Designing a minibinder against nuclear movement protein nudC

Target sequence: MSADLDQNPSPADLAERERENKERKAREDAEQAQLPYKWTQTIRDVDVTAPIPANFKGRDLDVLLTKNKLRVAIKGQEPLIEGDFPHAIRVDESSWTLETTPTFPGKEISIHLDKVNKVEWWPHVVTTAPKIDVTKITPENSSLGDLDGETRAMVEKMMYDQRQKEMGGPSSDEQRKMDLLKKFQAEHPEMDFSNAKMG

Starting binder: SLNLEKMSYKEQEKAMIQLVLGVKDLIKDFSDELTEEEKEEILKLVSDQDYEGLAEMLEELYEEHGDEEFENIIKFVQ

All structures here are computed, and each effect on binding is a judgment drawn from a modelled interface, not a measurement.

1. Problem: What does E5S+K14R+E69Q+N72H do to the starting binder? Glu5 sits in a loop off the target. Lys14, in helix 1, touches the target's Trp121 and Ile137 backbone. In helix 4, Glu69 pairs with target Arg90 and Asn72 meets target Asn117. Solution: The variant ranks higher and becomes the incumbent. Ser5 stays clear, while Arg14, Gln69 and His72 hydrogen-bond to the target's Val134 backbone, Arg90 and Asn117, respectively. His72 also reaches target Val116. These polar contacts may help, but no swap can be credited alone.

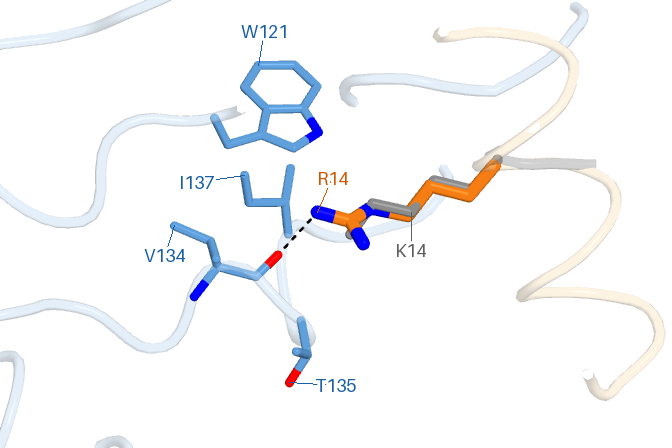
K14R, with the old side chain gray, the new one orange, and target Trp121, Val134, Thr135 and Ile137 blue. Dashes in these pictures mark polar contacts in a single prediction; the text counts only contacts that most of the models share.

2. Problem: Binder Leu21, in helix 1, lies against the target's Ile43 and Leu147. How does L21V fare? Solution: It is predicted to bind worse than the incumbent. Val21 keeps target Ile43 and picks up Arg44 but loses Leu147, probably because it is too short to span both hydrophobic partners.

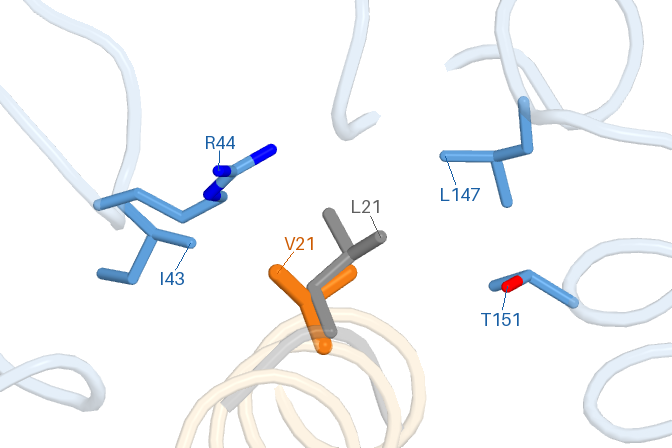
L21V beside target Ile43, Arg44 and Leu147.

3. Problem: What about L21M+Q69E, which replaces the same leucine and the binder glutamine hydrogen-bonded to target Arg90? Solution: The pair ranks lower. Glu69 restores the salt bridge, while Met21 reaches target Leu147 but not Ile43. Either swap could be responsible, though again the replacement at 21 holds only part of leucine's site.

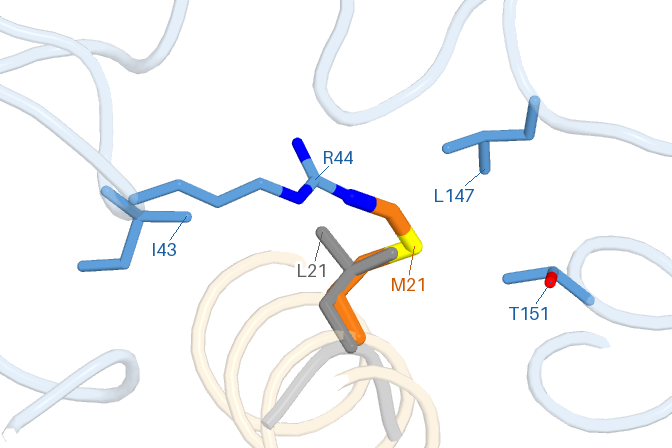
L21M among target Ile43, Leu147 and Thr151.

4. Problem: Binder Glu13 rests against target Leu144 and Met159, and Ser47, in helix 2, hydrogen-bonds to target Lys157. What follows from E13P+S47R? Solution: The swaps are predicted to destabilize the complex. Pro13 retains only Met159, and the binder's Tyr9 and Gln12 lose that methionine. Arg47 touches target Met154 but gives up the Lys157 bonds. Proline may distort helix 1, and arginine may be unwelcome near a lysine.

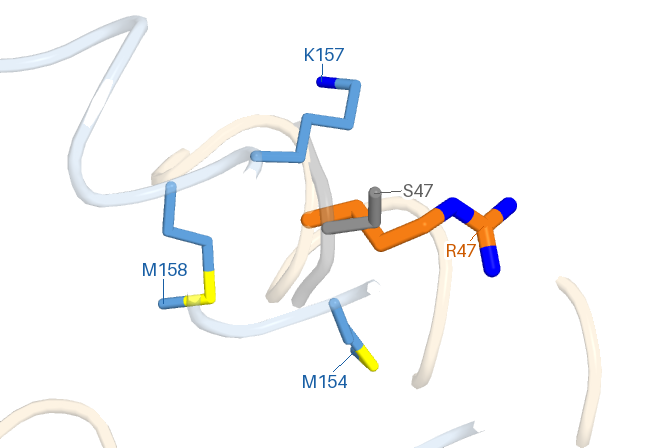
S47R near target Met154, Lys157 and Met158.

5. Problem: In helix 1, Val20 nestles among the target's Thr151, Met154, Val155 and Met158, while Gly22 only grazes its Lys118 and Val119. Does V20E+G22N help or hurt? Solution: It is expected to hurt. Asn22 gains a hydrogen bond to the Lys118 backbone, but Glu20 loses Val155 and Met158. Placing a charge in this largely hydrophobic patch is the likelier cost.

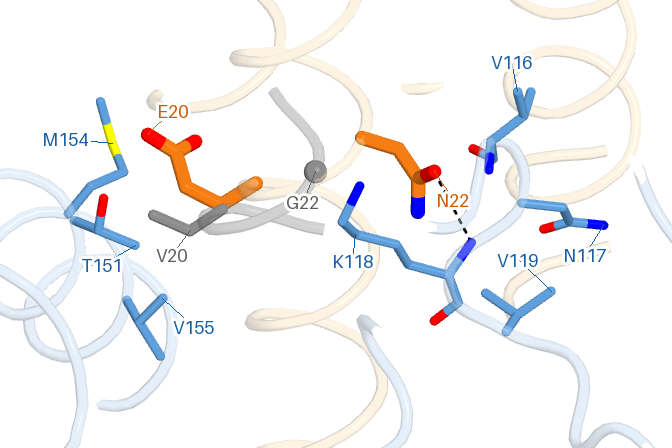
V20E+G22N with target Lys118, Val119, Thr151, Met154 and Val155.

6. Problem: Binder Leu19 skims target Val119, and Leu21 spans target Ile43 and Leu147. Where does L19D+L21I rank? Solution: It ranks below the incumbent. Asp19 has no lasting target contact, and Ile21 trades both partners for target Asn141. The binder's Arg14 and Gln18 also lose their bonds to the target backbone. Leucine's shape seems to matter at 21, though the new charge at 19 may share the blame.

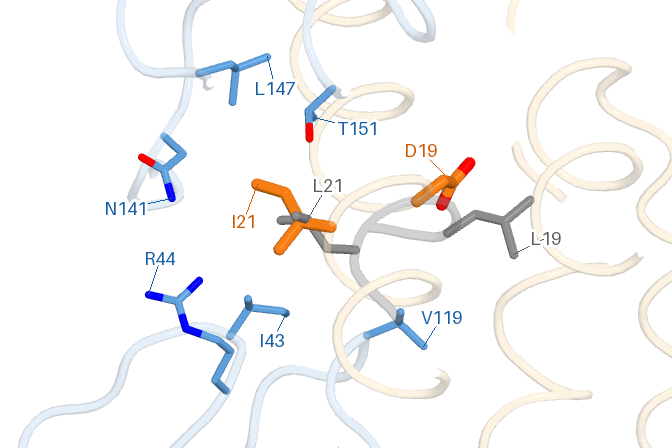
L19D+L21I with target Ile43, Val119, Asn141 and Leu147.

7. Problem: Val46, in binder helix 2, touches target Met158. What is the effect of V46Y? Solution: Predicted binding is about the same, and the incumbent stays. Tyr46 covers target Met154 as well as Met158, but binder Leu43 loses Met154 and binder Lys24 loses its salt bridge to target Glu150. The gain and losses may cancel.

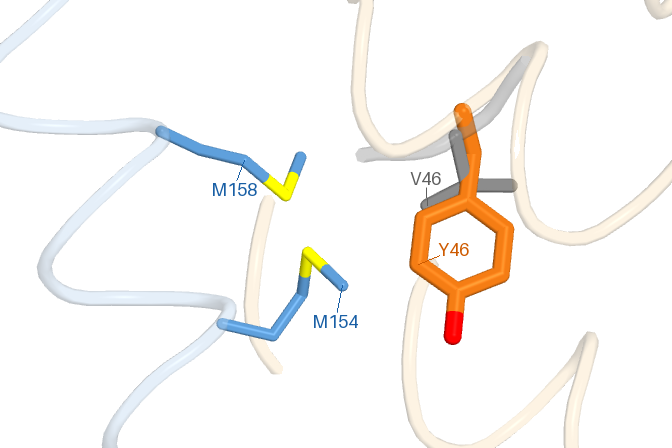
V46Y against target Met154 and Met158.

8. Problem: How does R14I+I17M+D25K+Q69F compare? Binder Arg14 bonds to the target's Val134 backbone, and Ile17 contacts its Ser143, Leu144, Leu147 and Val155. Binder Asp25 pairs with target Arg44 beside Lys118, and Gln69 bonds to target Arg90. Solution: The variant is predicted to bind worse. Met17 keeps most of its neighbors, but Ile14 and Phe69 forfeit their hydrogen bonds, meeting target Thr135 and Lys118 instead. Lys25 puts a positive charge against Arg44 and Lys118. Repulsion and lost bonds are both plausible causes.

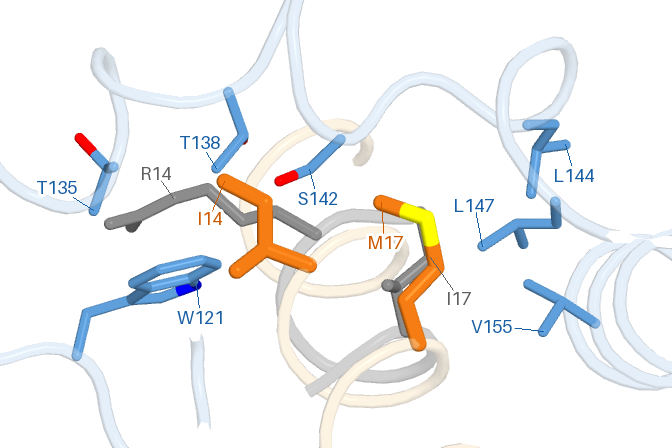
R14I+I17M with target Thr135, Ser142, Leu144, Leu147 and Val155.

9. Problem: On helix 4, Gln69 and His72 hydrogen-bond to the target's Arg90 and Asn117. What happens with Q69A+H72Y? Solution: The ranking falls. Ala69 hardly reaches the target, and Tyr72 lies against target Val116 and Asn117 without the hydrogen bond. Losing both polar links may be the cost, although helix 1 also sheds contacts with target Leu144 and Leu147.

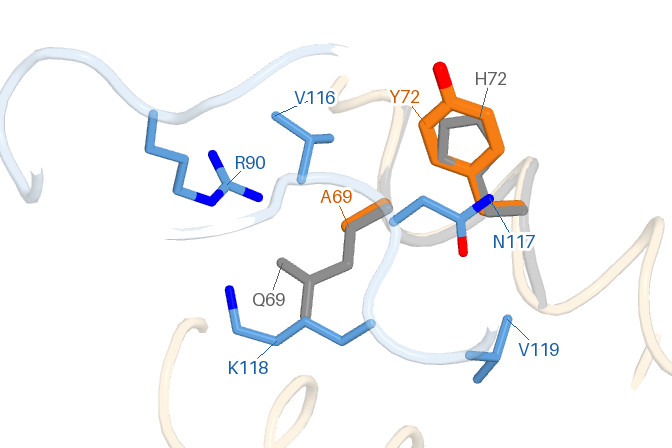
Q69A+H72Y facing target Arg90, Val116 and Asn117.

10. Problem: What comes of R14H+M16F+M57L+H72S? Binder Arg14 and His72 bond to the target's Val134 backbone and Asn117. Binder Met16 lies on target Met158, Met159 and Gln162, and Met57, in helix 3, has no regular target partner. Solution: The variant ranks about level with the incumbent, which is retained. Phe16 keeps methionine's partners, Leu57 stays off the target, and His14 and Ser72 lose their hydrogen bonds. Either those bonds are dispensable or another swap compensates.

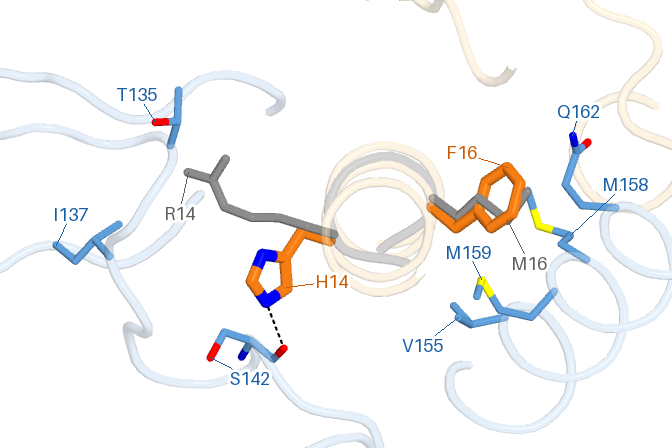
R14H+M16F with target Ile137, Ser142, Met158, Met159 and Gln162.

11. Problem: Binder Gln12 touches target Met159 and bonds to Glu166, and binder Asp29 pairs with target Lys118. Binder Leu43 and Phe76 rest on target Met154 and Val119. How does Q12L+D29N+L43M+F76H do? Solution: It is predicted to destabilize the complex. Met43 and His76 keep their partners. Leu12 adds target Gln162 but cannot bond to Glu166, and Asn29 gives up the salt bridge. These polar losses may outweigh the added packing.

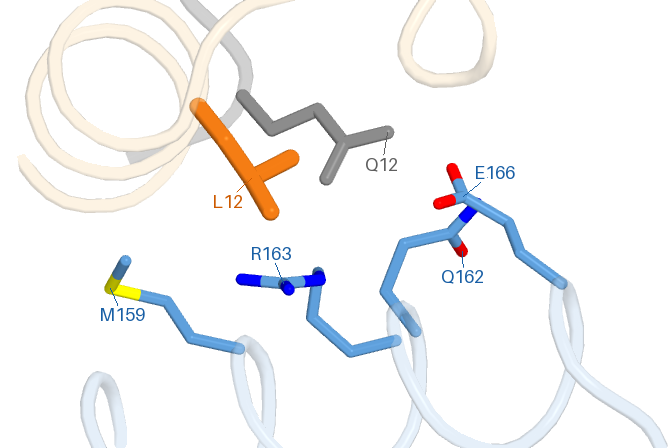
Q12L near target Met159, Gln162 and Glu166.

12. Problem: What does Q18M+D29Q+L43A+F76L change? Binder Gln18 touches target Ile43 and hydrogen-bonds to target Trp121 and the Val119 backbone. The binder's Asp29, Leu43 and Phe76 meet the target's Lys118, Met154 and Val119, respectively. Solution: These swaps are expected to hurt. Met18 touches Ile43 and Val119 without the bonds, Gln29 turns to target Arg90, Ala43 falls out of contact, and Leu76 stays on Val119. The loss probably has several sources.

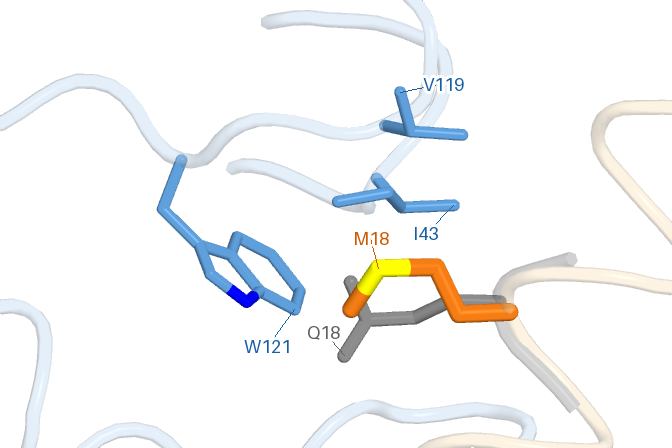
Q18M beside target Ile43, Val119 and Trp121.

13. Problem: Binder Ser5 makes no lasting target contact. Gln49, in the loop after helix 2, touches target Met158 and bonds to its backbone. What is the result of S5A+Q49L? Solution: The variant is predicted to bind better and takes over as incumbent. Leu49 drops the hydrogen bond but lies across target Met158, Asp161 and Gln162, while binder Val46 gains target Met154. Since Ala5 remains off the target, broader packing at 49 is the likelier source, though it is not tested alone.

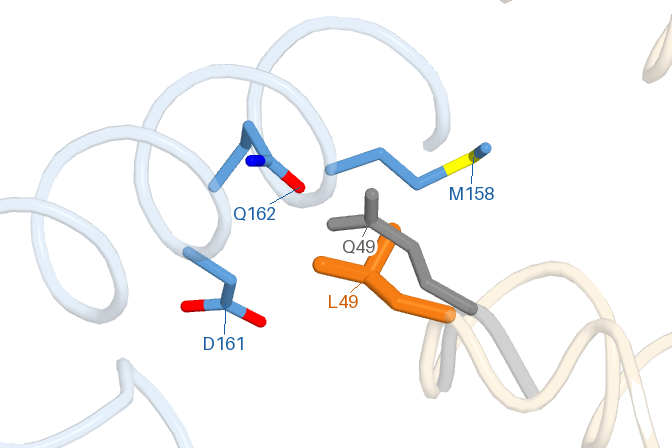
Q49L against target Met158, Asp161 and Gln162.

14. Problem: Binder Lys24 forms salt bridges with target Asp148 and Glu150 and bonds to Thr151. Binder Phe30 brushes target Arg90, Gln69 bonds to it, and Leu49 covers target Met158, Asp161 and Gln162. How does K24W+F30Q+L49M+Q69N fare? Solution: It ranks far lower. The binder can no longer be placed reliably on the target, so there are no new contacts to interpret. Exchanging lysine for a bulky, neutral ring at an acidic site is one suspect, but any of the swaps may contribute.

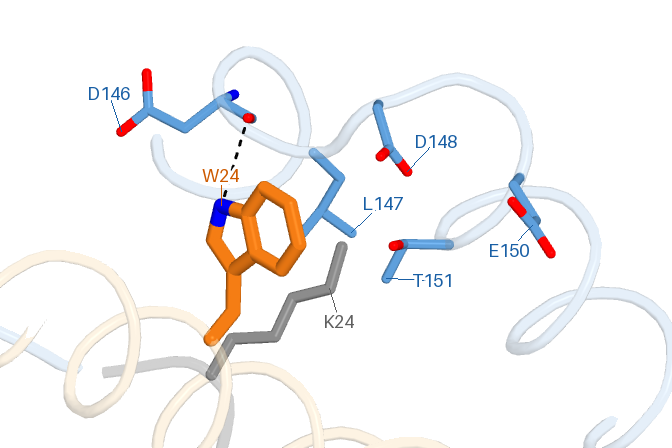
K24W with target Asp148, Glu150 and Thr151.

15. Problem: Binder Asp25, in helix 1, lies against target Arg44 and Lys118 and forms a salt bridge with the arginine. What does D25N do? Solution: This single swap is predicted to stabilize the complex by a wide margin, giving a new incumbent. Asn25 keeps both neighbors and hydrogen-bonds to Arg44, and binder Val20 gains contact with target Thr151. A neutral amide may be cheaper to shield from water than a carboxylate, but the contacts do not explain so large a gain.

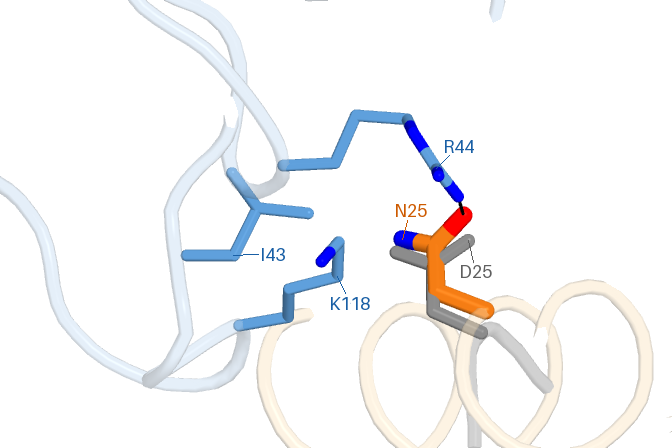
D25N near target Ile43, Arg44 and Lys118.

16. Problem: Binder Asp48, in helix 2, pairs with target Lys157 but sits near the like-charged target Asp173. Binder Phe76 rests on target Val119. Is D48L+F76Q a gain or a loss? Solution: Predicted binding worsens. Gln76 still meets Val119, but Leu48 scarcely reaches either charged residue, and binder Ser47 loses a hydrogen bond to Lys157. The salt bridge may be worth more than relief from repulsion, though losing the ring at 76 could also matter.

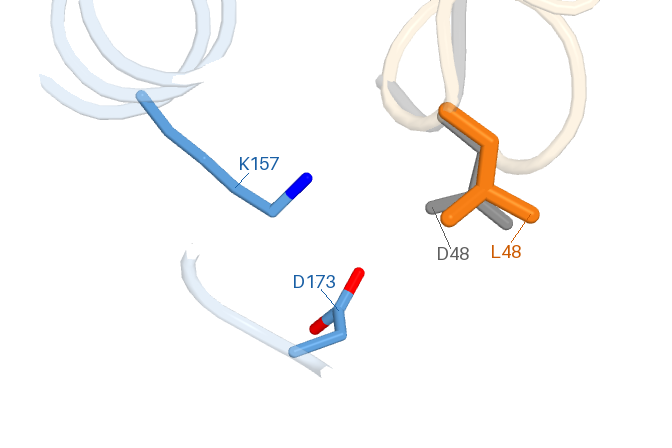
D48L with target Lys157 and Asp173.

17. Problem: What is the effect of L4F+E13H+R14Q+D67W? Binder Leu4 and Glu13 touch target Gln162 and Met159. Binder Arg14 bonds to the target's Val134 backbone and touches Thr135, and Asp67, in a binder loop, pairs with target Arg90. Solution: The variant ranks far below the incumbent. Phe4 and His13 keep their partners, and Gln14 bonds to the target's Ile137 backbone instead. Trp67 leaves the interface, and binder Gln69 loses Arg90 too. Disruption around Arg90 may be the main cost, although binder Asp29 now pairs with it.

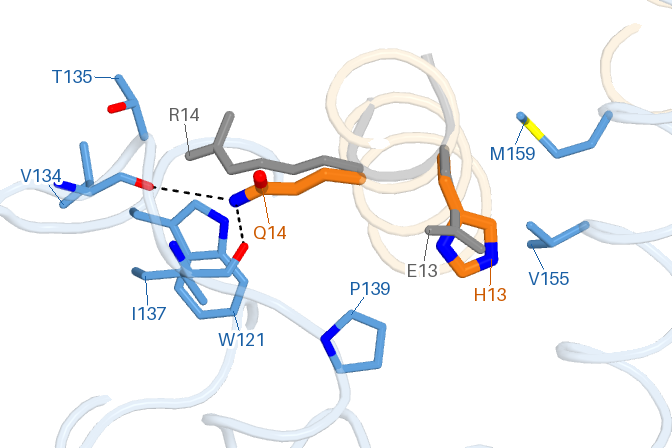
E13H+R14Q with target Val134, Thr135, Ile137 and Met159.

The best design comes from variant 15. It carries E5A+K14R+D25N+Q49L+E69Q+N72H relative to the start and ranks far higher, with a confidently predicted interface.

Final binder: SLNLAKMSYKEQERAMIQLVLGVKNLIKDFSDELTEEEKEEILKLVSDLDYEGLAEMLEELYEEHGDEQFEHIIKFVQ

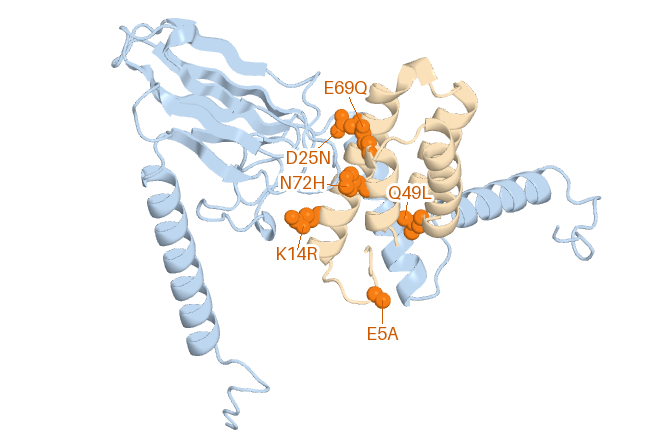
The final complex, with the target pale blue, the binder pale orange and side chains that differ from the start as orange spheres.

What does this target want from a binder? The predictions favor a hydrophobic center on the target's Met154, Val155, Met158 and Met159, supplied by binder Met16, Ile17, Val20, Leu43, Val46 and Leu49. Larger rings appear tolerated at 16 and 46, without evident benefit. At binder position 21, beside target Ile43, leucine is preferred to valine, and variants with methionine or isoleucine also rank lower.

Around that center, they favor matched polar groups. The clearest case is neutral Asn25 facing target Arg44. With less certainty, since they change only in combination, the binder does best keeping Lys24 opposite target Asp148 and Glu150, Asp29 by target Lys118, Ser47 and Asp48 by target Lys157, and Asp67 and Gln69 by target Arg90. Its Gln12 and Gln18 supply hydrogen bonds to target Glu166 and the Val119 backbone.

The predictions argue against a charge at binder position 20, proline within helix 1, positive side chains facing the target's Arg44 or Lys157, and hydrophobic replacements for the charged residues at 24, 48 and 67. These warnings all come from combined swaps, so each is an inference.